The starting design was a 68-residue minibinder that laid two helices against a bacterial phage-related protein. All structures and binding effects described here were predicted from computer-generated interfaces, and none was measured.

Target sequence: MTGAMSEWDAHFINELAEAEFEALPIDIRAKLTRALDLLRAKGITVLAMPLARHVEGKVWELRATGRDGIGRSLYVAASGRRLLILRSFIKKTQKTPRVEIEIALKRLSEVE

Starting binder sequence: SKKEMRKEFKDAYKEFKESEPALKKLFKKLIKSNSEEFPEELEILQYGYDEAVDSFFMDLKITIKKYQ

Co-folded model of the target and the binder:
Amino acid sequence: MTGAMSEWDAHFINELAEAEFEALPIDIRAKLTRALDLLRAKGITVLAMPLARHVEGKVWELRATGRDGIGRSLYVAASGRRLLILRSFIKKTQKTPRVEIEIALKRLSEVE
Amino acid sequence: SKKEMRKEFKDAYKEFKESEPALKKLFKKLIKSNSEEFPEELEILQYGYDEAVDSFFMDLKITIKKYQ
Repeated sequence: MTGAMSEWDAHFINELAEAEFEALPIDIRAKLTRALDLLRAKGITVLAMPLARHVEGKVWELRATGRDGIGRSLYVAASGRRLLILRSFIKKTQKTPRVEIEIALKRLSEVE
Repeated sequence: SKKEMRKEFKDAYKEFKESEPALKKLFKKLIKSNSEEFPEELEILQYGYDEAVDSFFMDLKITIKKYQ
């Protein structure tokens, strides 16, 4: 249930981004969904680490630790108070790889 | 290599340490909250601490397993 009129809405930028998110391990997906709910309810006031981290340009990152790894979702805050999920993946390296950032930026450019 | 393993340990610790200022801000927000806000602000603070700790130890476990 939404809280206030000023709450943000979360959307996937395209069907591929949605499929990636849905393919995450169940526990990681559940935690990322909870993190998105907190962002929507509290807006940008909770966009700081450890809930969310700035990556590059407009792109931010959520992360959630599960039993077997760490999942990440790259997103932007778009006009109309929307959180657009750009890309979701399982952490392979400590830093988010350049290729993941480039995929997210390309998807963003295709709708802007 | 042992050099690569040590770098991964240091990177995990650096990331964990970098979360401290944000966690302190969440705690200060809880202190300033009124009684109606306490449950939600506590949930946010706990989520923040739990994720910082969980991710740090998960990073260490993954690194150790990688270099066994």

The binder's second helix made most of the contacts. Its acidic side chains paired with target Lys31, Arg34, Lys42 and Lys91, while its Glu51 hydrogen-bonded to Thr65 in a target strand. The first helix rested on the target loop around Met49 and Pro50, and its Glu15 formed salt bridges with target Arg53 and Arg63. Each mutant was made from, and compared with, the running best, initially this design.

The mutant Ala12Leu + Asp54Glu + Ser55Asp was predicted to impair binding severely. Binder Asp54 had paired with target Lys31, and binder Ser55 had hydrogen-bonded to target Arg63 and Thr65. The mutant could not be placed reliably, but its charges suited this basic surface, so geometry may have been the problem.

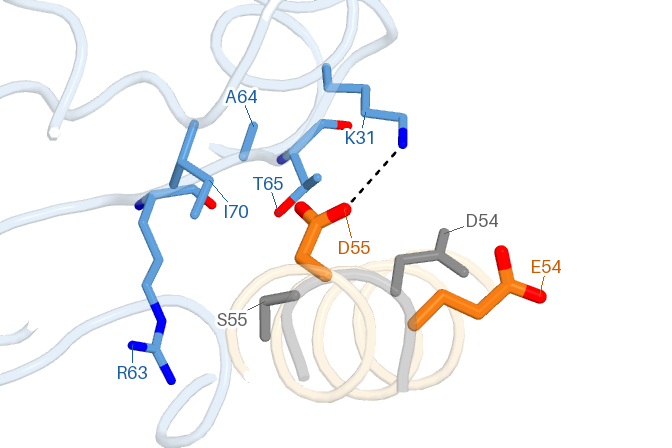
Ser55Asp and Asp54Glu are shown near target Lys31, Arg63 and Thr65, with old side chains gray, new ones orange and target residues blue. The close-ups each come from a single predicted structure, whose polar contacts are dashed; only those that persist from model to model count as bonds in the text.

Ala22Met + Leu26Arg + Glu41Asp was predicted to improve binding and became the running best. In the first helix, Arg26 reached the backbone of target Val46 with a hydrogen bond, where leucine had made no lasting contact. Binder Met22 lay against target Ala48 and Met49 as alanine had, while the shorter Asp41 lost the salt bridge to target Lys42. The new hydrogen bond may have helped, as may a new pairing of binder Glu18 with target Arg53.

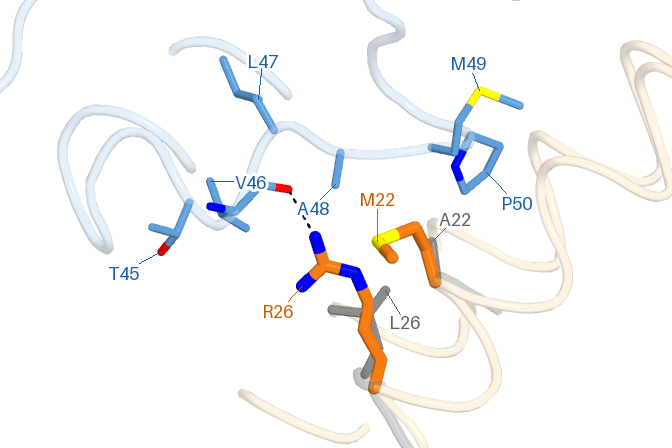
Ala22Met and Leu26Arg are shown with target Val46, Ala48 and Met49.

With Arg26Met + Leu42Phe + Met58Lys, predicted binding was greatly impaired, and no dependable pose emerged. Methionine could not supply the side-chain hydrogen bond of binder Arg26. Binder Met58 had nestled against target Thr65, Gly69 and Ile70, where a charged lysine was probably less welcome.

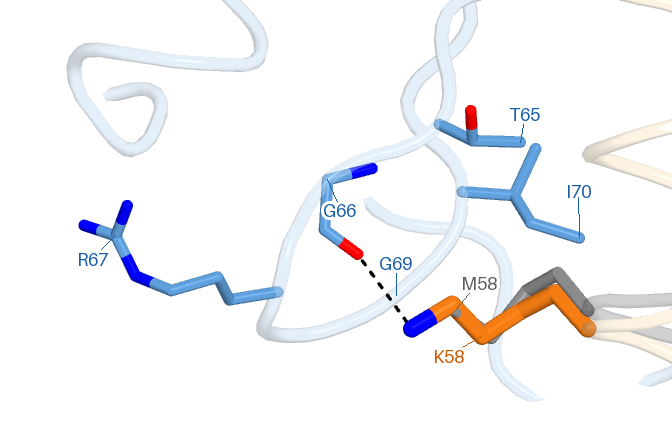
Met58Lys is shown beside target Thr65, Gly69 and Ile70.

The replacements Glu18Gln + Leu23Tyr + Glu51Trp were predicted to impair binding strongly. They removed the charge that paired with target Arg53 and the carboxylate that bonded to target Thr65, and added bulk beside target Pro50. The resulting complex was too uncertain to show which mattered.

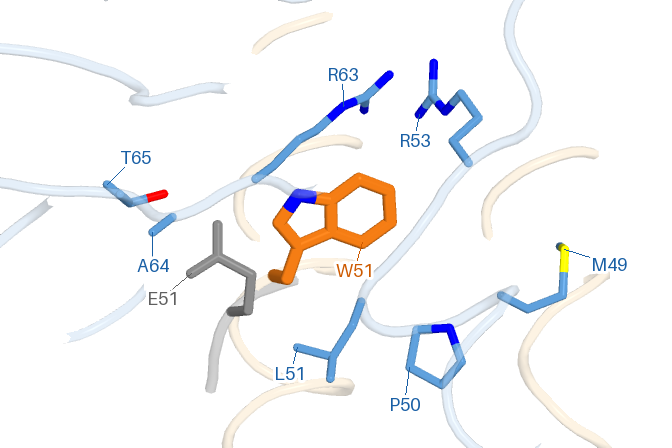
Glu51Trp is shown among target Leu51, Arg63, Ala64 and Thr65.

For Tyr47Ala + Gly48Ser + Asp54Asn, the prediction was a large impairment, with no trustworthy placement. Binder Tyr47 had covered target Arg34, Leu38 and Leu51 and bonded to the backbone of target Lys31. Alanine probably left that patch bare, while neutral Asn54 could not retain the binder's salt bridge to the same lysine.

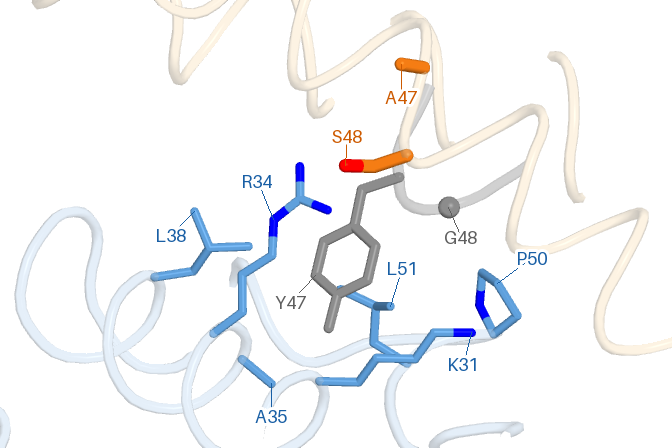
Tyr47Ala and Gly48Ser are overlaid on the earlier pose near target Arg34, Leu38 and Pro50.

Ser19Tyr + Ala52Ile + Ser55Thr was predicted to impair binding sharply. The small binder residues Ser19 and Ala52 had both sat against target Pro50. Larger side chains may have crowded that loop, although no reliable structure was available to confirm it.

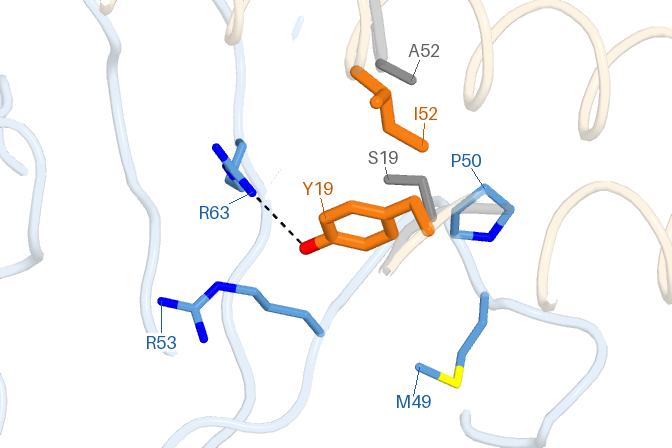
Ser19Tyr and Ala52Ile are shown around target Met49 and Pro50.

Glu8His + Glu18Ser + Ile62Met left predicted binding about the same and was not kept. Binder Ser18 lost the salt bridge to target Arg53, while binder Met62 settled against target Lys92 and the pose shifted. Gains and losses may have cancelled.

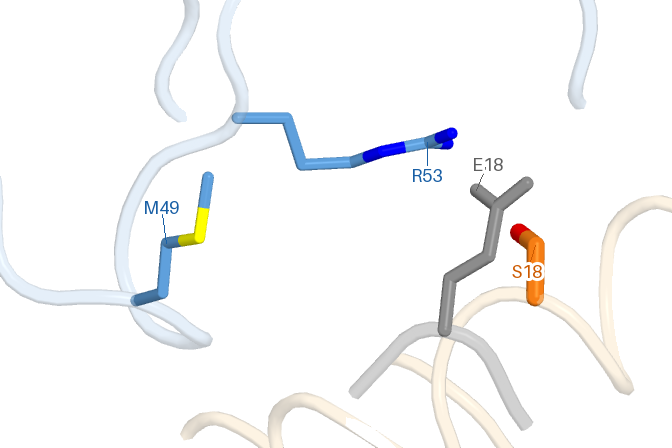
Glu18Ser is shown with target Met49 and Arg53.

Combining Glu15Lys + Arg26Lys + Glu43Pro was predicted to impair binding greatly. The binder lost the salt bridges from position 15 to target Arg53 and Arg63, the hydrogen bond to target Val46, and the pairing of position 43 with target Arg34. Lysine was probably repelled by the arginine pair, and proline may have distorted the second helix.

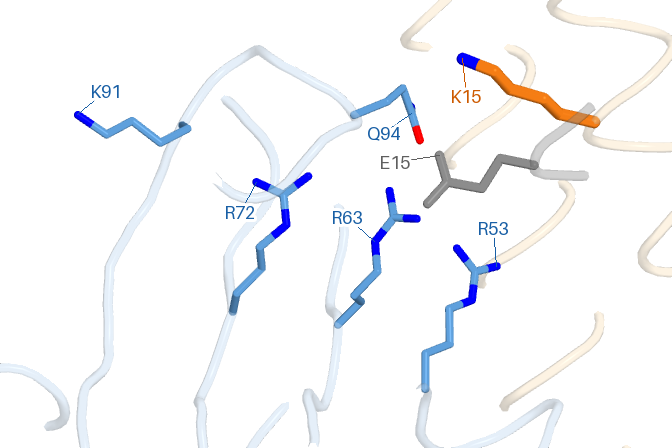
Glu15Lys is shown near target Arg53, Arg63 and Gln94.

Glu15Trp + Gly48Val + Glu51Leu heavily impaired predicted binding and left the pose unresolved. Hydrophobic side chains could not reproduce the glutamates' polar bonds to target Arg53, Arg63 and Thr65, which plausibly contributed to the loss.

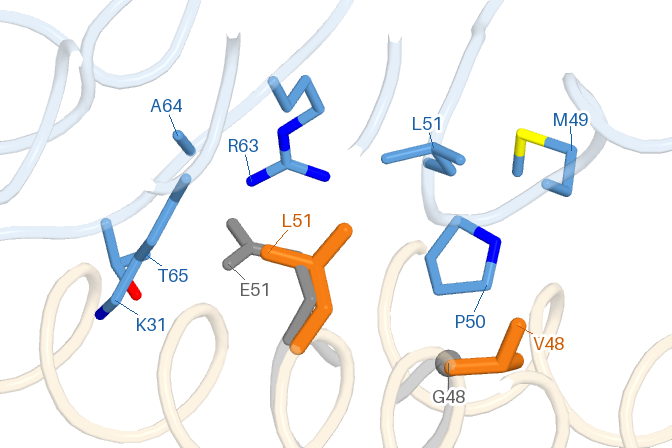
Glu51Leu and Gly48Val are shown with target Pro50, Leu51 and Thr65.

The mutant Ile44Arg + Asp54Leu + Met58Gln was predicted to impair binding severely. Binder Arg44 gained a hydrogen bond to the backbone of target Leu38 but brought positive charge close to target Lys42. Binder Leu54 gave up the salt bridge to target Lys31, and binder Gln58 retained only target Ile70 among methionine's partners. Poorer charge matching and looser packing were both likely causes.

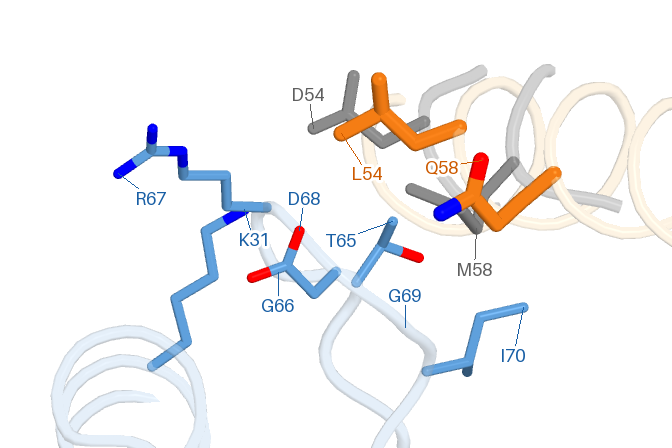
Met58Gln and Asp54Leu are shown beside target Lys31, Thr65 and Ile70.

Glu8Ala + Glu51Thr + Ile62His was predicted to impair binding. Binder Thr51 touched target Arg63 but lacked glutamate's hydrogen bonds to target Thr65, presumably because it was too short. A new contact between binder His62 and target Thr93, along with new salt bridges elsewhere, apparently did not compensate.

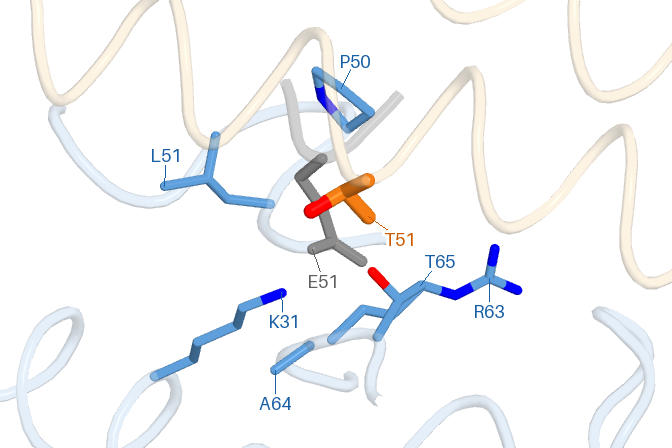
Glu51Thr is shown against target Arg63, Ala64 and Thr65.

With Met22Ala + Ser55Glu + Asp59Gln, binding was predicted to improve, and this mutant became the running best. Binder Ser55 had only grazed the surface, whereas Glu55 formed salt bridges with target Arg63, Arg72 and Lys91 and leaned on target Ile70. Binder Gln59 exchanged the bridge to target Lys91 for contact with target Gln94, and the restored Ala22 still touched target Met49. Glutamate's reach into the basic cluster was the likeliest benefit and might explain why the shorter aspartate had fared differently, though neither was tested alone.

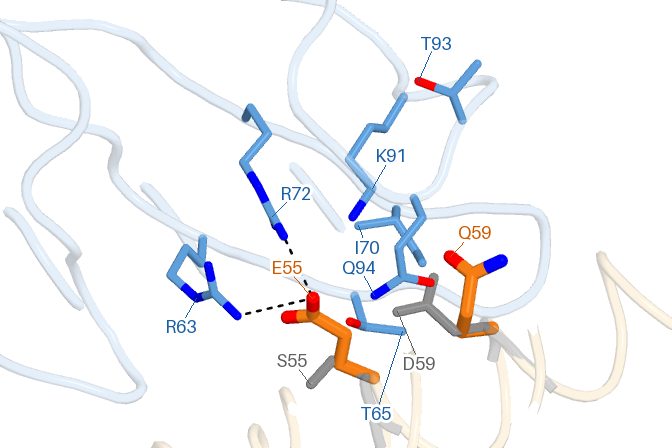
Ser55Glu and Asp59Gln are shown with target Arg63, Arg72, Lys91 and Gln94.

Asp41Glu + Tyr47Ile + Gln59Asn was predicted to improve binding and was carried forward as the running best. The longer Glu41 restored the binder's salt bridge to target Lys42. Binder Ile47 stayed against target Arg34 and Leu51 without tyrosine's hydrogen bond, and binder Asn59 only brushed the target. Several other contacts disappeared, including binder Arg26's hydrogen bond, so the contacts explained the gain only in part.

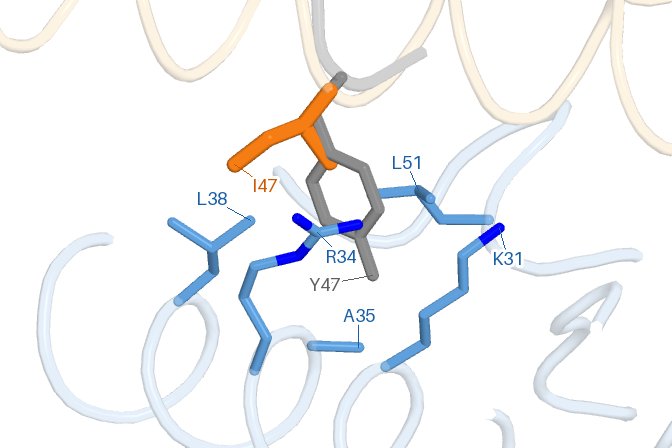
Tyr47Ile is shown among target Lys31, Arg34, Leu38 and Leu51.

For Glu8Leu + Glu51Lys + Met58Leu, a large impairment was predicted, and the binder found no convincing position. Its Glu51 had by now added a salt bridge with target Lys31 to its bonds with target Thr65. Reversing that charge probably turned attraction into repulsion, although Leu58 may also have fitted the target loop poorly.

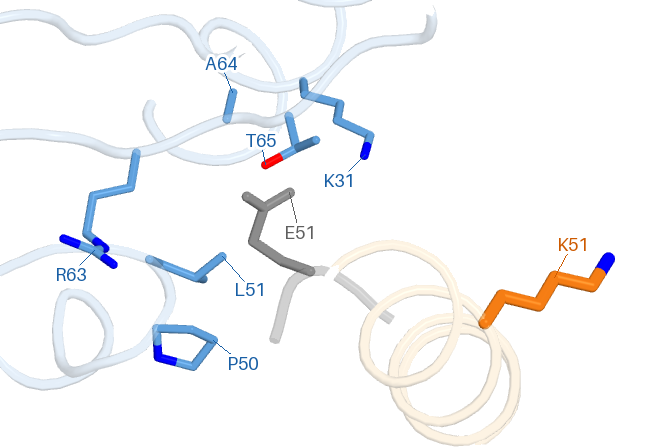
Glu51Lys is superimposed on the earlier pose beside target Lys31 and Thr65.

Ser19Thr + Ala22Tyr + Glu41Met made little difference to predicted binding, and the running best stood. Binder Thr19 and Tyr22 kept the contacts with target Pro50 and Met49, respectively. Binder Met41 lost the bridge to target Lys42, suggesting that this pairing was dispensable here.

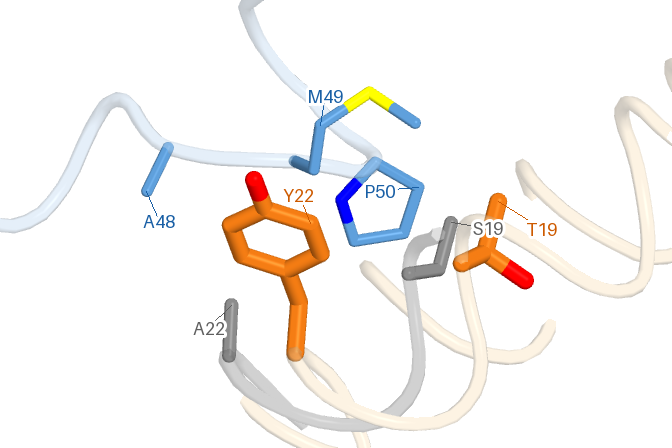
Ser19Thr and Ala22Tyr are shown along target Ala48, Met49 and Pro50.

The replacements Glu8Ser + Ile47Gln + Asp54His were predicted to impair binding strongly. Binder His54 hydrogen-bonded to target Thr65 but did not pair with target Lys31, and binder Gln47 kept contact with target Leu51 while losing target Arg34. The new hydrogen bond seemed a poor exchange for a salt bridge and nonpolar packing.

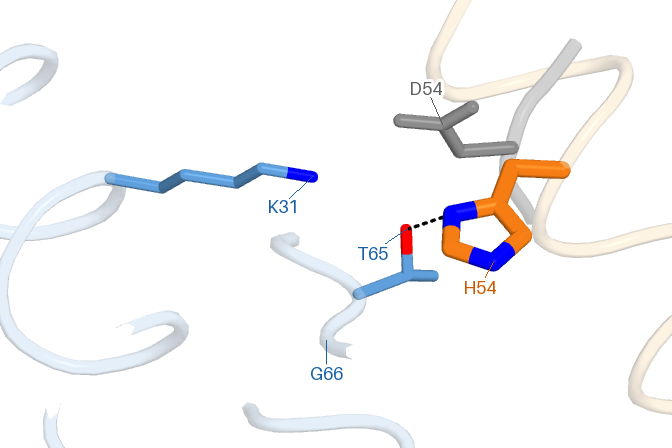
Asp54His is shown with target Lys31, Thr65 and Gly66.

Ile44Gln + Glu51Lys + Ile62Glu was predicted to impair binding greatly and gave no reliable complex. Besides reversing the charge near target Lys31, it put polar groups where the binder's isoleucines had covered target Leu38, Lys42 and Ile70. Any of these changes could have contributed.

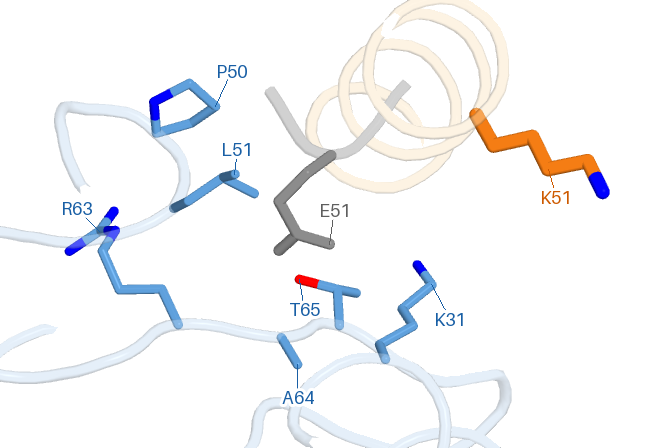
Glu51Lys is overlaid on the earlier pose near target Lys31, Arg63 and Thr65.

The best design overall was the mutant produced by Asp41Glu + Tyr47Ile + Gln59Asn, which was predicted to bind far better than the start. Because positions 22 and 41 had reverted, its net changes were Leu26Arg + Tyr47Ile + Ser55Glu + Asp59Asn.

Final binder sequence: SKKEMRKEFKDAYKEFKESEPALKKRFKKLIKSNSEEFPEELEILQIGYDEAVDEFFMNLKITIKKYQ

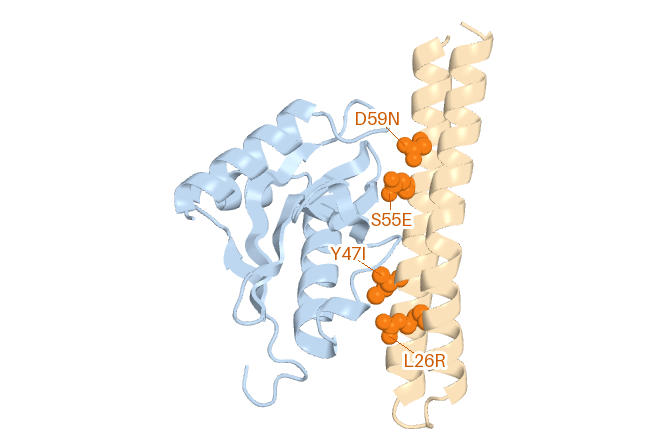
The final complex is shown with the target pale blue, the binder pale orange and the side chains that differ from the start as orange spheres.

Against this target, the predictions favored acidic side chains of suitable length facing the basic surface. Binder Glu51 and Asp54 engaged target Lys31 and Thr65, binder Glu55 reached target Arg63 and Arg72, and binder Glu15 paired with target Arg53 and Arg63. Around these, nonpolar packing was favored, with binder Ile44 and Ile47 near target Leu38 and Leu51, and binder Met58 and Ile62 on target Ile70. Small residues at binder positions 19 and 52 suited target Pro50, whereas positions 18, 22 and 41 appeared more tolerant.

Because replacements always came in groups, these preferences remained inferences. The predictions weighed against removing or reversing the negative charge at binder positions 15, 51 and 54, placing polar or charged side chains at 44 and 58, stripping the nonpolar bulk from 47, and crowding target Pro50.